The target is a KTSC domain-containing protein from an unclassified Acidovorax. The site, approached here by an antibody Fv, spans helices, strands and a loop leading from helix to strand. Every structure and binding outcome here is computed, and none has been measured.

Target: MPNAEKQTPPIPLVAVESNQIKAIGHDPDREVLVVQFTNGAAVYHYSGVTKELHQALMAAESKGIFFARHIRGLECQKFEATPQVQHLPPDDTEGGAL

Starting antibody: VH: QVQLVQSGAEVKKPGSSVKVSCKASGYTFTDWNSHWVRQAPGQGLEWIGYIKTVMDETEYNQKFKDKATITADESTNTAYMELSSLRSEDTAVYYCARSLASRYYWGQGTLVTVSS VL: DIQMTQSPSTLSASVGDRVTITCSASSSVYHLHWYQQKPGKAPKLLIYTASKRASGVPARFSGSGSGTEFTLTISSLQPDDFATYYCHQHSYPQYTFGQGTKVEVK

Co-folded model of the target and the binder:
């Protein structure tokens, strides 16, 4: 029986002023940035986004330009409207949390 | 255990092309970045570019954007890099590297030698 | 382009020495990584995001710095540590490496 009540709280998304980005969320403990783009419903999780980097993004004059410059090249995972379970074998991962 | 295995060494003439492959084994990656890096003899590391299959997105070092073409075939879990118009200066070991979450995996390298 | 300059280019040291390698960026970077490479082998990640040790990397390796100035330190050099070390910025394309620091036997 899966533990449906044992869920990580969803990362709250904040709407932003950008032609490319609809909303942004951040989990500083896991260093995950959550991005929803204006052209779709999917949600993308970018790895390696420190608290400092997220703060710089949120303070940027153009979040689209900042994202393209500093975040787009980071690893990401795509989630449709519902988050997907990570398929990595747990015993072979080097500290992965997904 | 994840392992990246690259195609074997190549000896090529100037003006020809070569396609290097990089196949992951151990398990299938569905959302991954695949990077290519080269190292000429006695030289440092140079980043060539990447493909991010989840976004269908490529990015190239400006130096290589007319030289290298990076592709991927998710059905075979294989990334490719094709080098065109080969010159002797392209002689190098070419590495693939793949990232998933915070982990990085490197292939064993492929020596491409360009000589007449 | 962000230029990455390592210092020194070559370092002679003995087992037990404290080794310090620096890396300077021409502008601020958010993702600075350190790699170790031995002849004929692929690079091995040591430190990511300036200060985080990769899995399986001994505690004698540490990284520090932010902005444009970064340091890799080996607190007590071991025989396995004679190698070439590269810094690598992954903050802005083109993702560039430093020129390398070769650590060799004194």
């Amino acid at each position: 029986m899966p533990n449906a009540e044992k869920q990580t709280p969803p990362i709250p998304l904040v709407a932003v002023e950008s032609n490319q980005i609809k909303a942004i969320g951040h989990d500083p403990d896991r260093e995950v940035l959550v991005v929803q783009f204006t052209n779709g419903a999917a949600v993308y999780h970018y790895s390696g986004v420190t608290k400092e980097l997220h703060q710089a993004l949120m303070a940027a004059e153009s979040k689209g330009i900042f994202f393209a410059r500093h975040i787009r090249g980071l690893e990401c995972q795509k989630f449709e409207a519902t988050p997907q379970v990570q398929h990595l074998p747990p015993d072979d991962t080097e500290g992965g949390a997904l | 255990q994840v392992q990246l295995v690259q195609s074997g060494a190549e000896v090529k003439k100037p003006g020809s092309s070569v396609k290097v492959s990089c196949k992951a084994s151990g398990y299938t990656f569905t959302d991954w970045n695949s990077h290519w890096v080269r190292q000429a003899p006695g030289q440092g590391l140079e980043w060539i570019g990447y493909i991010k299959t989840v976004m269908d997105e490529t990015e190239y070092n400006q130096k290589f954007k007319d030289k290298a073409t990076i592709t991927a075939d998710e059905s075979t879990n294989t990334a490719y890099m094709e080098l065109s118009s080969l010159r002797s200066e392209d002689t190098a070991v070419y590495y693939c590297a793949r990232s998933l979450a915070s982990r990085y995996y490197w292939g064993q390298g492929t020596l491409v030698t360009v000589s007449s | 382009d962000i230029q990455m300059t390592q210092s020194p280019s070559t370092l002679s040291a003995s087992v037990g020495d404290r080794v310090t390698i620096t890396c300077s960026a021409s502008s601020s970077v958010y993702h600075l990584h350190w790699y170790q490479q031995k002849p004929g082998k692929a690079p091995k990640l040591l430190i990511y995001t300036a200060s985080k040790r990769a899995s399986g990397v001994p505690a004698r390796f540490s990284g520090s710095g932010s902005g444009t100035e970064f340091t890799l330190t080996i607190s007590s050099l071991q025989p396995d540590d004679f190698a070439t070390y590269y810094c690598h910025q992954h903050s802005y394309p083109q993702y560039t490496f430093g020129q390398g620091t070769k650590v060799e036997v004194k």

Numbering runs sequentially along each chain, not by an antibody scheme. Heavy-chain and light-chain residues belong to the antibody, and each round modifies the template, the best design so far.

## Round 1: heavy-chain 31

Heavy-chain D31 only grazes target C76, Q77 and K78. Does the D31→Y variant bind less or more avidly than the template?

Prediction: More avidly. The pose shifts and the tyrosine rests against target Q77, probably offering surface that the short aspartate lacks. This becomes the template.

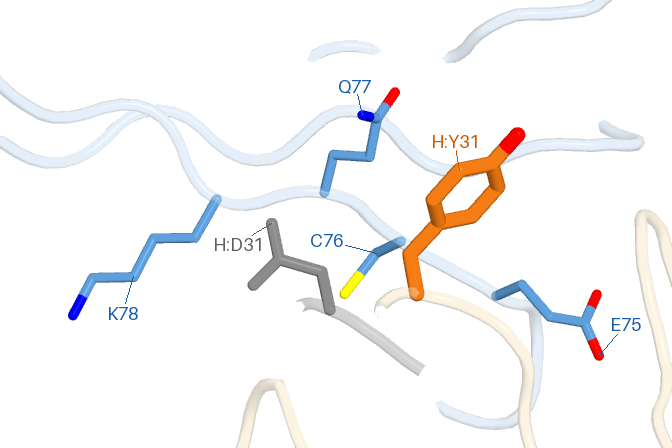
Heavy-chain D31→Y beside target E75 to K78, with the old side chain gray, the new one orange and target residues blue. Only one of the repeated predictions is pictured each time, with dashes for its possible hydrogen bonds; the discussion ignores those that don't recur across predictions.

## Round 2: heavy-chain 100 and 102

Heavy-chain L100 brushes target S47 and E75, while the heavy-chain S102 backbone hydrogen-bonds to E75. Does L100→R with S102→V improve binding, or is it a liability?

Prediction: It's a liability. Both new residues make only glancing contact, and heavy-chain positions 99 and 102 lose their bonds to target E75. Either substitution may have unseated the loop.

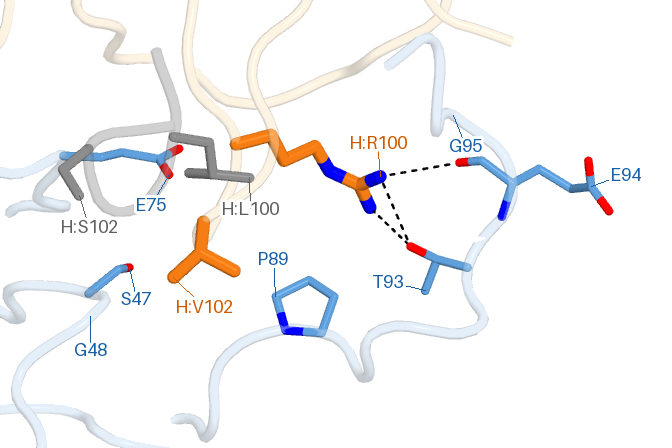
Heavy-chain L100→R and S102→V near target S47, G48, E75 and P89.

## Round 3: heavy-chain 99

Heavy-chain S99 hydrogen-bonds to target E75. How does binding shift, if at all, with S99→G?

Prediction: It shifts downward. Glycine has no hydroxyl to offer the carboxylate, and the heavy-chain A101 backbone lets go too. New E75 contacts from heavy-chain W32 and N33 apparently cannot compensate.

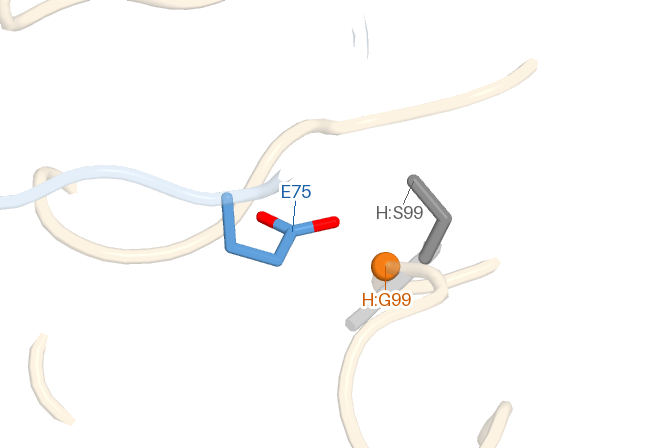
Heavy-chain S99→G beside target E75.

## Round 4: heavy-chain 99, light-chain 30

Heavy-chain S99 bonds to target E75, and light-chain Y30 lies against target L53, A56, F66 and H70. With S99→Y and Y30→T, does the antibody bind less or more avidly?

Prediction: Far less avidly. No reliable pose emerges. Tyrosine may crowd the serine's space, or threonine may leave the largely hydrophobic patch uncovered.

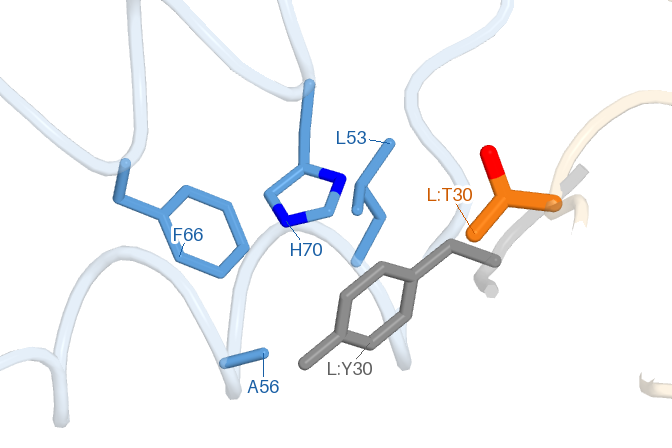
Light-chain Y30→T with target L53, A56, F66 and H70.

## Round 5: heavy-chain 52, light-chain 90 and 91

Heavy-chain K52 bonds to the backbones of target R72 and L74 and touches C76. Light-chain H90 skims target G73 and L74, and the light-chain S91 backbone bonds to target H70. Do K52→N, H90→L and S91→Y improve binding, or are they a liability?

Prediction: They improve binding. The leucine settles against target G73 and L74, and the tyrosine against R69 and H70. In the shifted pose, light-chain H31 trades the target G48 backbone for that of H70, and light-chain Y92 gains backbone bonds to target R69. Closer packing plausibly outweighs the lost lysine bonds, though no substitution can be credited alone. All three enter the template.

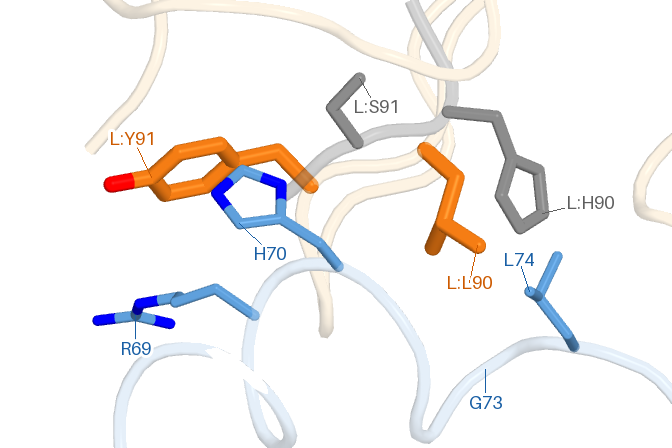
Light-chain H90→L and S91→Y with target R69, H70, G73 and L74.

## Round 6: light-chain 93

Light-chain P93 scarcely reaches target R69. How does binding shift, if at all, with P93→A?

Prediction: It doesn't shift appreciably. Alanine meets target R72, which also forms a salt bridge with heavy-chain E59, but heavy-chain S99 and A101 lose their bonds to target E75. Gains and losses seem to cancel, and the template stands.

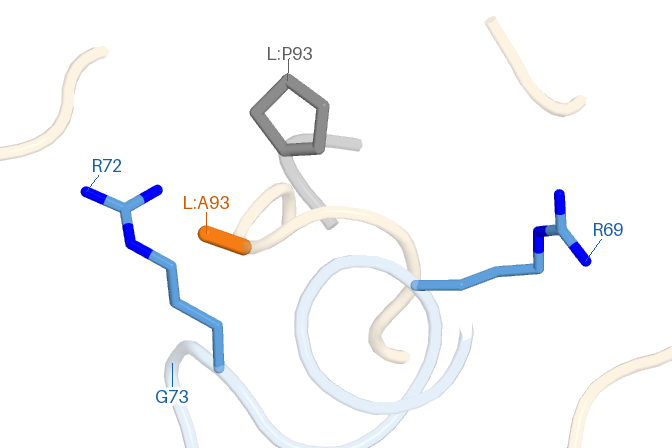
Light-chain P93→A near target R69, R72 and G73.

## Round 7: heavy-chain 29 and 101, light-chain 93

Heavy-chain F29 has no stable contact, the heavy-chain A101 backbone bonds to target E75, and light-chain P93 grazes target R69. Does a variant with F29→Y, A101→K and P93→A bind less or more avidly?

Prediction: About equally avidly. The lysine pairs with target E5 and the new alanine meets target R72, but two further bonds to E75 and the packing against Q77 disappear. This looks like another even trade and is not kept.

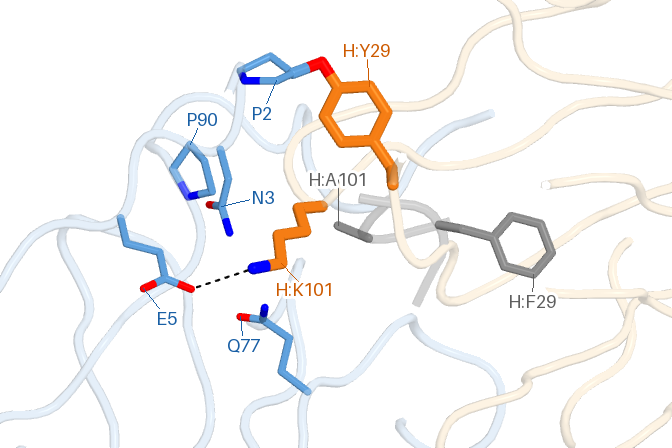
Heavy-chain A101→K and F29→Y near target N3, E5 and Q77, with the old binder laid onto the new pose.

## Round 8: heavy-chain 31, light-chain 92

Heavy-chain Y31 leans on and bonds to target Q77. Light-chain Y92 covers target R69, R72 and G73, with backbone bonds to R69. Does Y31→D with Y92→S improve binding, or is it a liability?

Prediction: It's a major liability. Each smaller residue keeps a hydrogen bond but loses the ring's packing, suggesting that polar contact alone is insufficient at one or both positions.

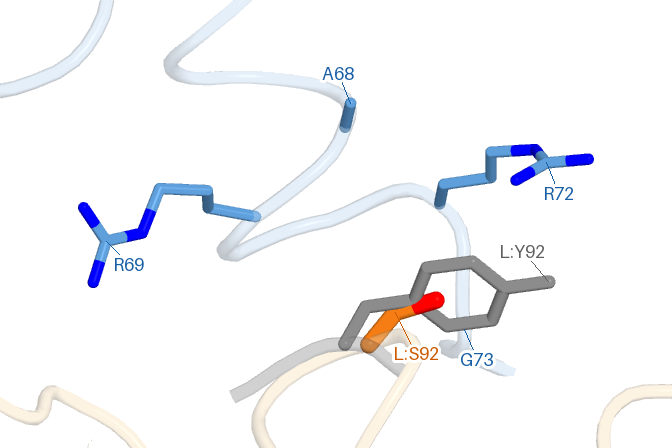
Light-chain Y92→S with target A68, R69, R72 and G73.

## Round 9: light-chain 30

Light-chain Y30 covers target L53, A56, F66 and H70. How does binding shift, if at all, with Y30→R?

Prediction: It shifts sharply downward. The complex cannot be placed with confidence. A flexible, charged side chain is probably a poor match for this mostly nonpolar helical surface.

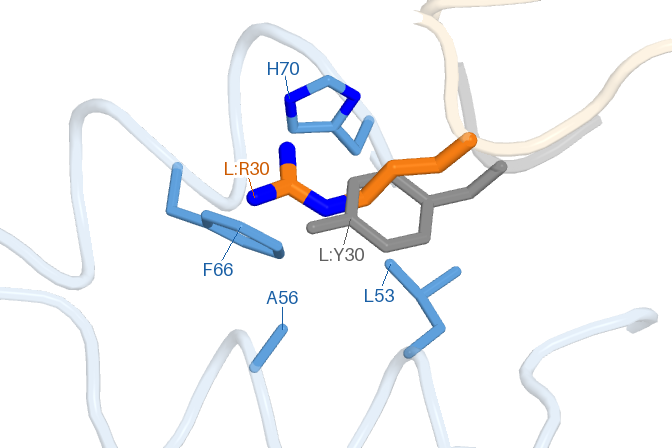
Light-chain Y30→R laid onto the earlier pose, beside target L53, A56, F66 and H70.

## Round 10: heavy-chain 101, light-chain 30 and 92

Heavy-chain A101 bonds to target E75, light-chain Y30 covers the helical patch, and light-chain Y92 lies over target R69, R72 and G73. With A101→G, Y30→F and Y92→G, does the antibody bind less or more avidly?

Prediction: Far less avidly. Phenylalanine preserves the patch contacts, so suspicion falls on the glycines. Light-chain G92 retains only a backbone bond, and several heavy-chain bonds to target E75 vanish.

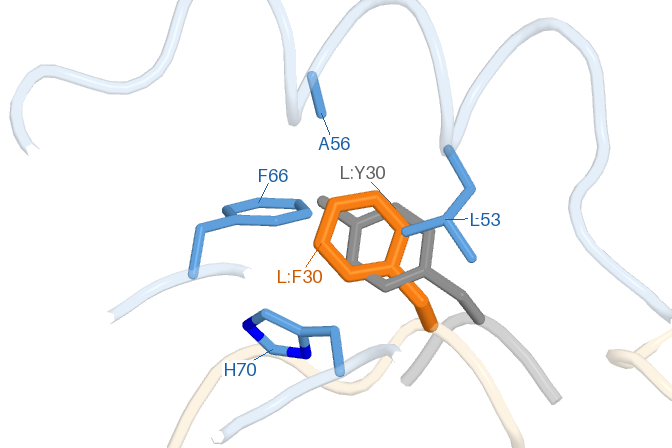
Light-chain Y30→F with target L53, A56, F66 and H70.

## Round 11: light-chain 54 and 95

Light-chain A54 makes no lasting contact, while light-chain Y95 bonds to the target G73 backbone. Does A54→V with Y95→L improve binding, or is it a liability?

Prediction: It's a serious liability. Valine reaches target G95, but leucine loses contact and heavy-chain S99 releases target E75. The lost hydrogen bonds probably matter more than new contacts with the target's tail.

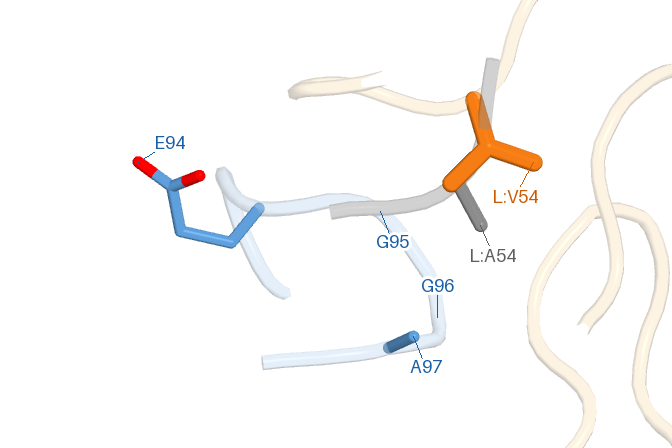
Light-chain A54→V near target E94 to A97.

## Round 12: heavy-chain 100 and 103

Heavy-chain L100 brushes target S47, E75 and P90, and heavy-chain R103 forms a salt bridge with target D92. How does binding shift, if at all, with L100→Y and R103→I?

Prediction: It stays about level. Tyrosine rests on target S47, perhaps offsetting the lost bridge. The template is unchanged.

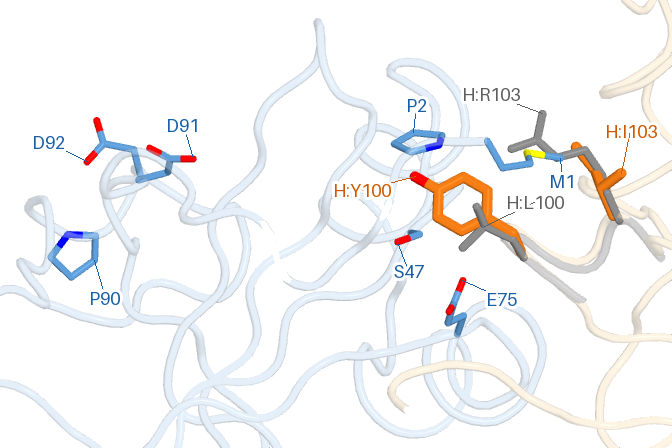
Heavy-chain L100→Y and R103→I near target S47, E75, P90 and D92.

## Round 13: heavy-chain 101

Heavy-chain A101 holds target E75 through its backbone. Does the A101→G variant bind less or more avidly?

Prediction: Far less avidly. Glycine loses steady contact, and heavy-chain N33 and S102 also lose their E75 bonds. Even a backbone bond can depend on the side chain: glycine may leave this loop too flexible.

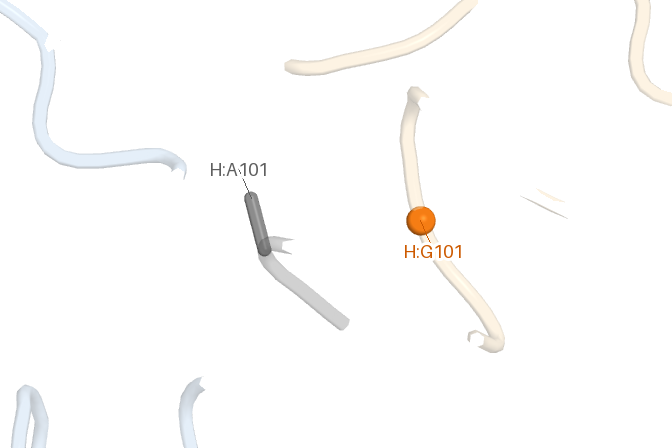
Heavy-chain A101→G, with the old binder laid onto the new pose and no target residue close enough to draw.

## Round 14: heavy-chain 33

Heavy-chain N33 bonds to target E75 and the G73 backbone. Does N33→Y improve binding, or is it a liability?

Prediction: It's a large liability. The ring spreads across target G73 to C76 and bonds to the L74 backbone, but both original bonds go, as does that between heavy-chain S102 and target E75. Precise polar contacts seem worth more here than added surface.

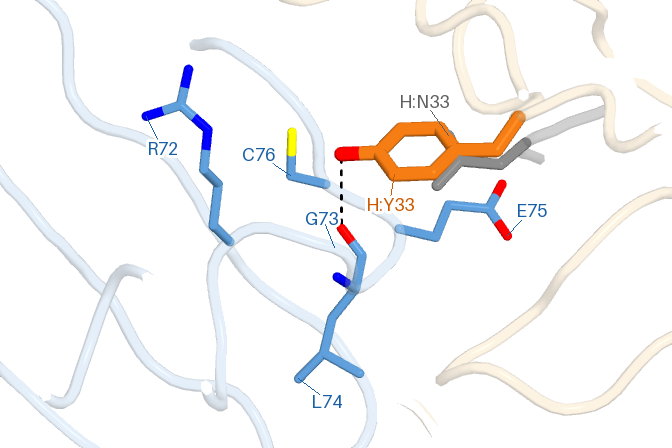
Heavy-chain N33→Y beside target R72 to C76.

## Round 15: heavy-chain 103

Heavy-chain R103 pairs with target D92. How does binding shift, if at all, with R103→K?

Prediction: It shifts steeply downward. The bridge disappears, along with bonds from heavy-chain N33 and S102 to target E75. Since round 12 tolerates losing the bridge, disturbance around E75 may contribute, but the contacts do not fully explain the drop.

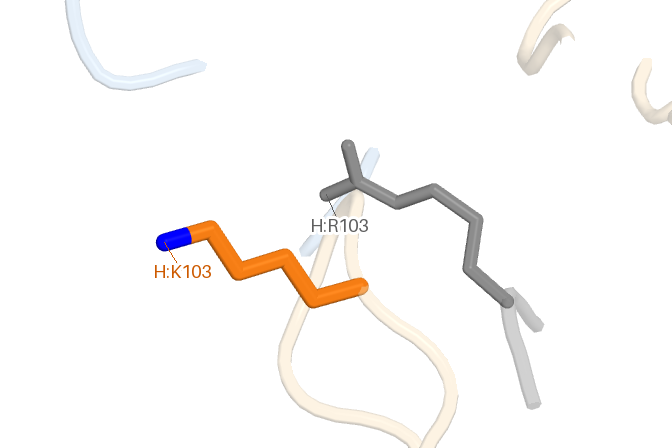
Heavy-chain R103→K, with the old binder laid onto the new pose and no target residue near enough to show.

## Round 16: light-chain 48 and 92

Light-chain Y48, in the framework, has no stable contact, while light-chain Y92 covers target R69, R72 and G73. With Y48→F and Y92→M, does the antibody bind less or more avidly?

Prediction: Far less avidly. Methionine still touches target R69 and G73, but the pose moves and heavy-chain A101 and S102 release target E75. The rigid ring may help orient the antibody, although a framework effect cannot be excluded.

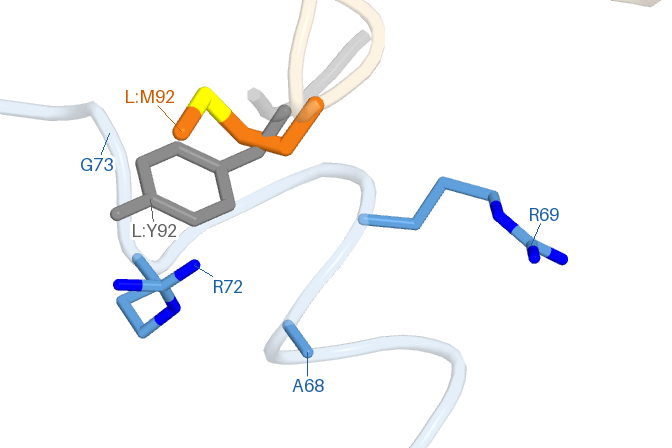
Light-chain Y92→M with target A68, R69, R72 and G73.

## Round 17: heavy-chain 102, light-chain 93

The heavy-chain S102 backbone bonds to target E75, and light-chain P93 grazes target R69. Does S102→G with P93→A improve binding, or is it a liability?

Prediction: It improves binding. Alanine takes over packing against target R72 from light-chain Y92, which now reaches target A68 and makes a side-chain bond to R69. Heavy-chain Y50 regains target G73, though heavy-chain positions 33 and 102 lose their E75 bonds. Because P93→A alone is neutral, glycine appears to contribute, perhaps by letting the pose adjust while heavy-chain S99 and A101 keep hold of E75. Both substitutions are kept.

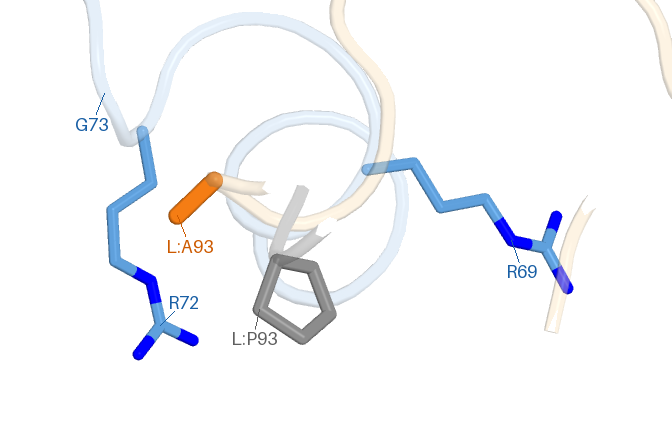
Light-chain P93→A with target R69, R72 and G73.

## What this target wants

The best design, predicted to bind far better than the start, carries heavy-chain D31→Y, K52→N and S102→G, with light-chain H90→L, S91→Y and P93→A.

Final antibody: VH: QVQLVQSGAEVKKPGSSVKVSCKASGYTFTYWNSHWVRQAPGQGLEWIGYINTVMDETEYNQKFKDKATITADESTNTAYMELSSLRSEDTAVYYCARSLAGRYYWGQGTLVTVSS VL: DIQMTQSPSTLSASVGDRVTITCSASSSVYHLHWYQQKPGKAPKLLIYTASKRASGVPARFSGSGSGTEFTLTISSLQPDDFATYYCHQLYYAQYTFGQGTKVEVK

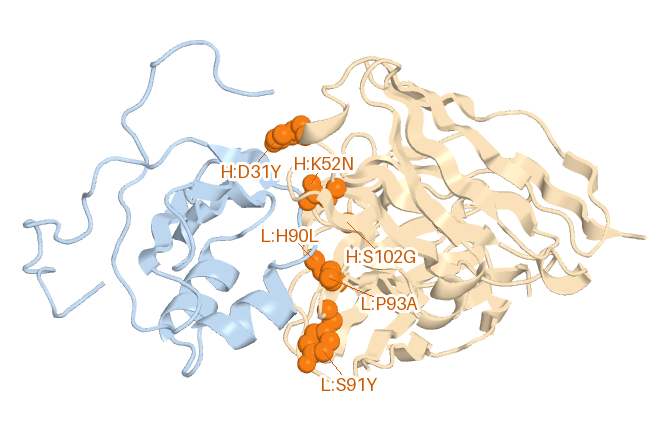
The final complex, with the target pale blue, the binder pale orange and side chains that differ from the start as orange spheres.

The predictions favor aromatic rings at light-chain 30, over target L53, A56, F66 and H70, at light-chain 91 and 92 around target R69, and at heavy-chain 31 against target Q77. Nonpolar light-chain L90 and A93 line the target's R72 to L74 loop, and light-chain Y95 bonds to its backbone. The evidence for light-chain positions 90 to 95 comes mostly from combined substitutions.

Around target E75, the predictions favor small, well-placed residues: polar heavy-chain N33 and S99, and A101 presenting its backbone. They disfavor glycine at heavy-chain 99 or 101, a bulky ring at heavy-chain 33, arginine on the hydrophobic patch, and even the conservative lysine at heavy-chain 103. New contacts with the target's termini bring no predicted gain when the hold on this central site loosens.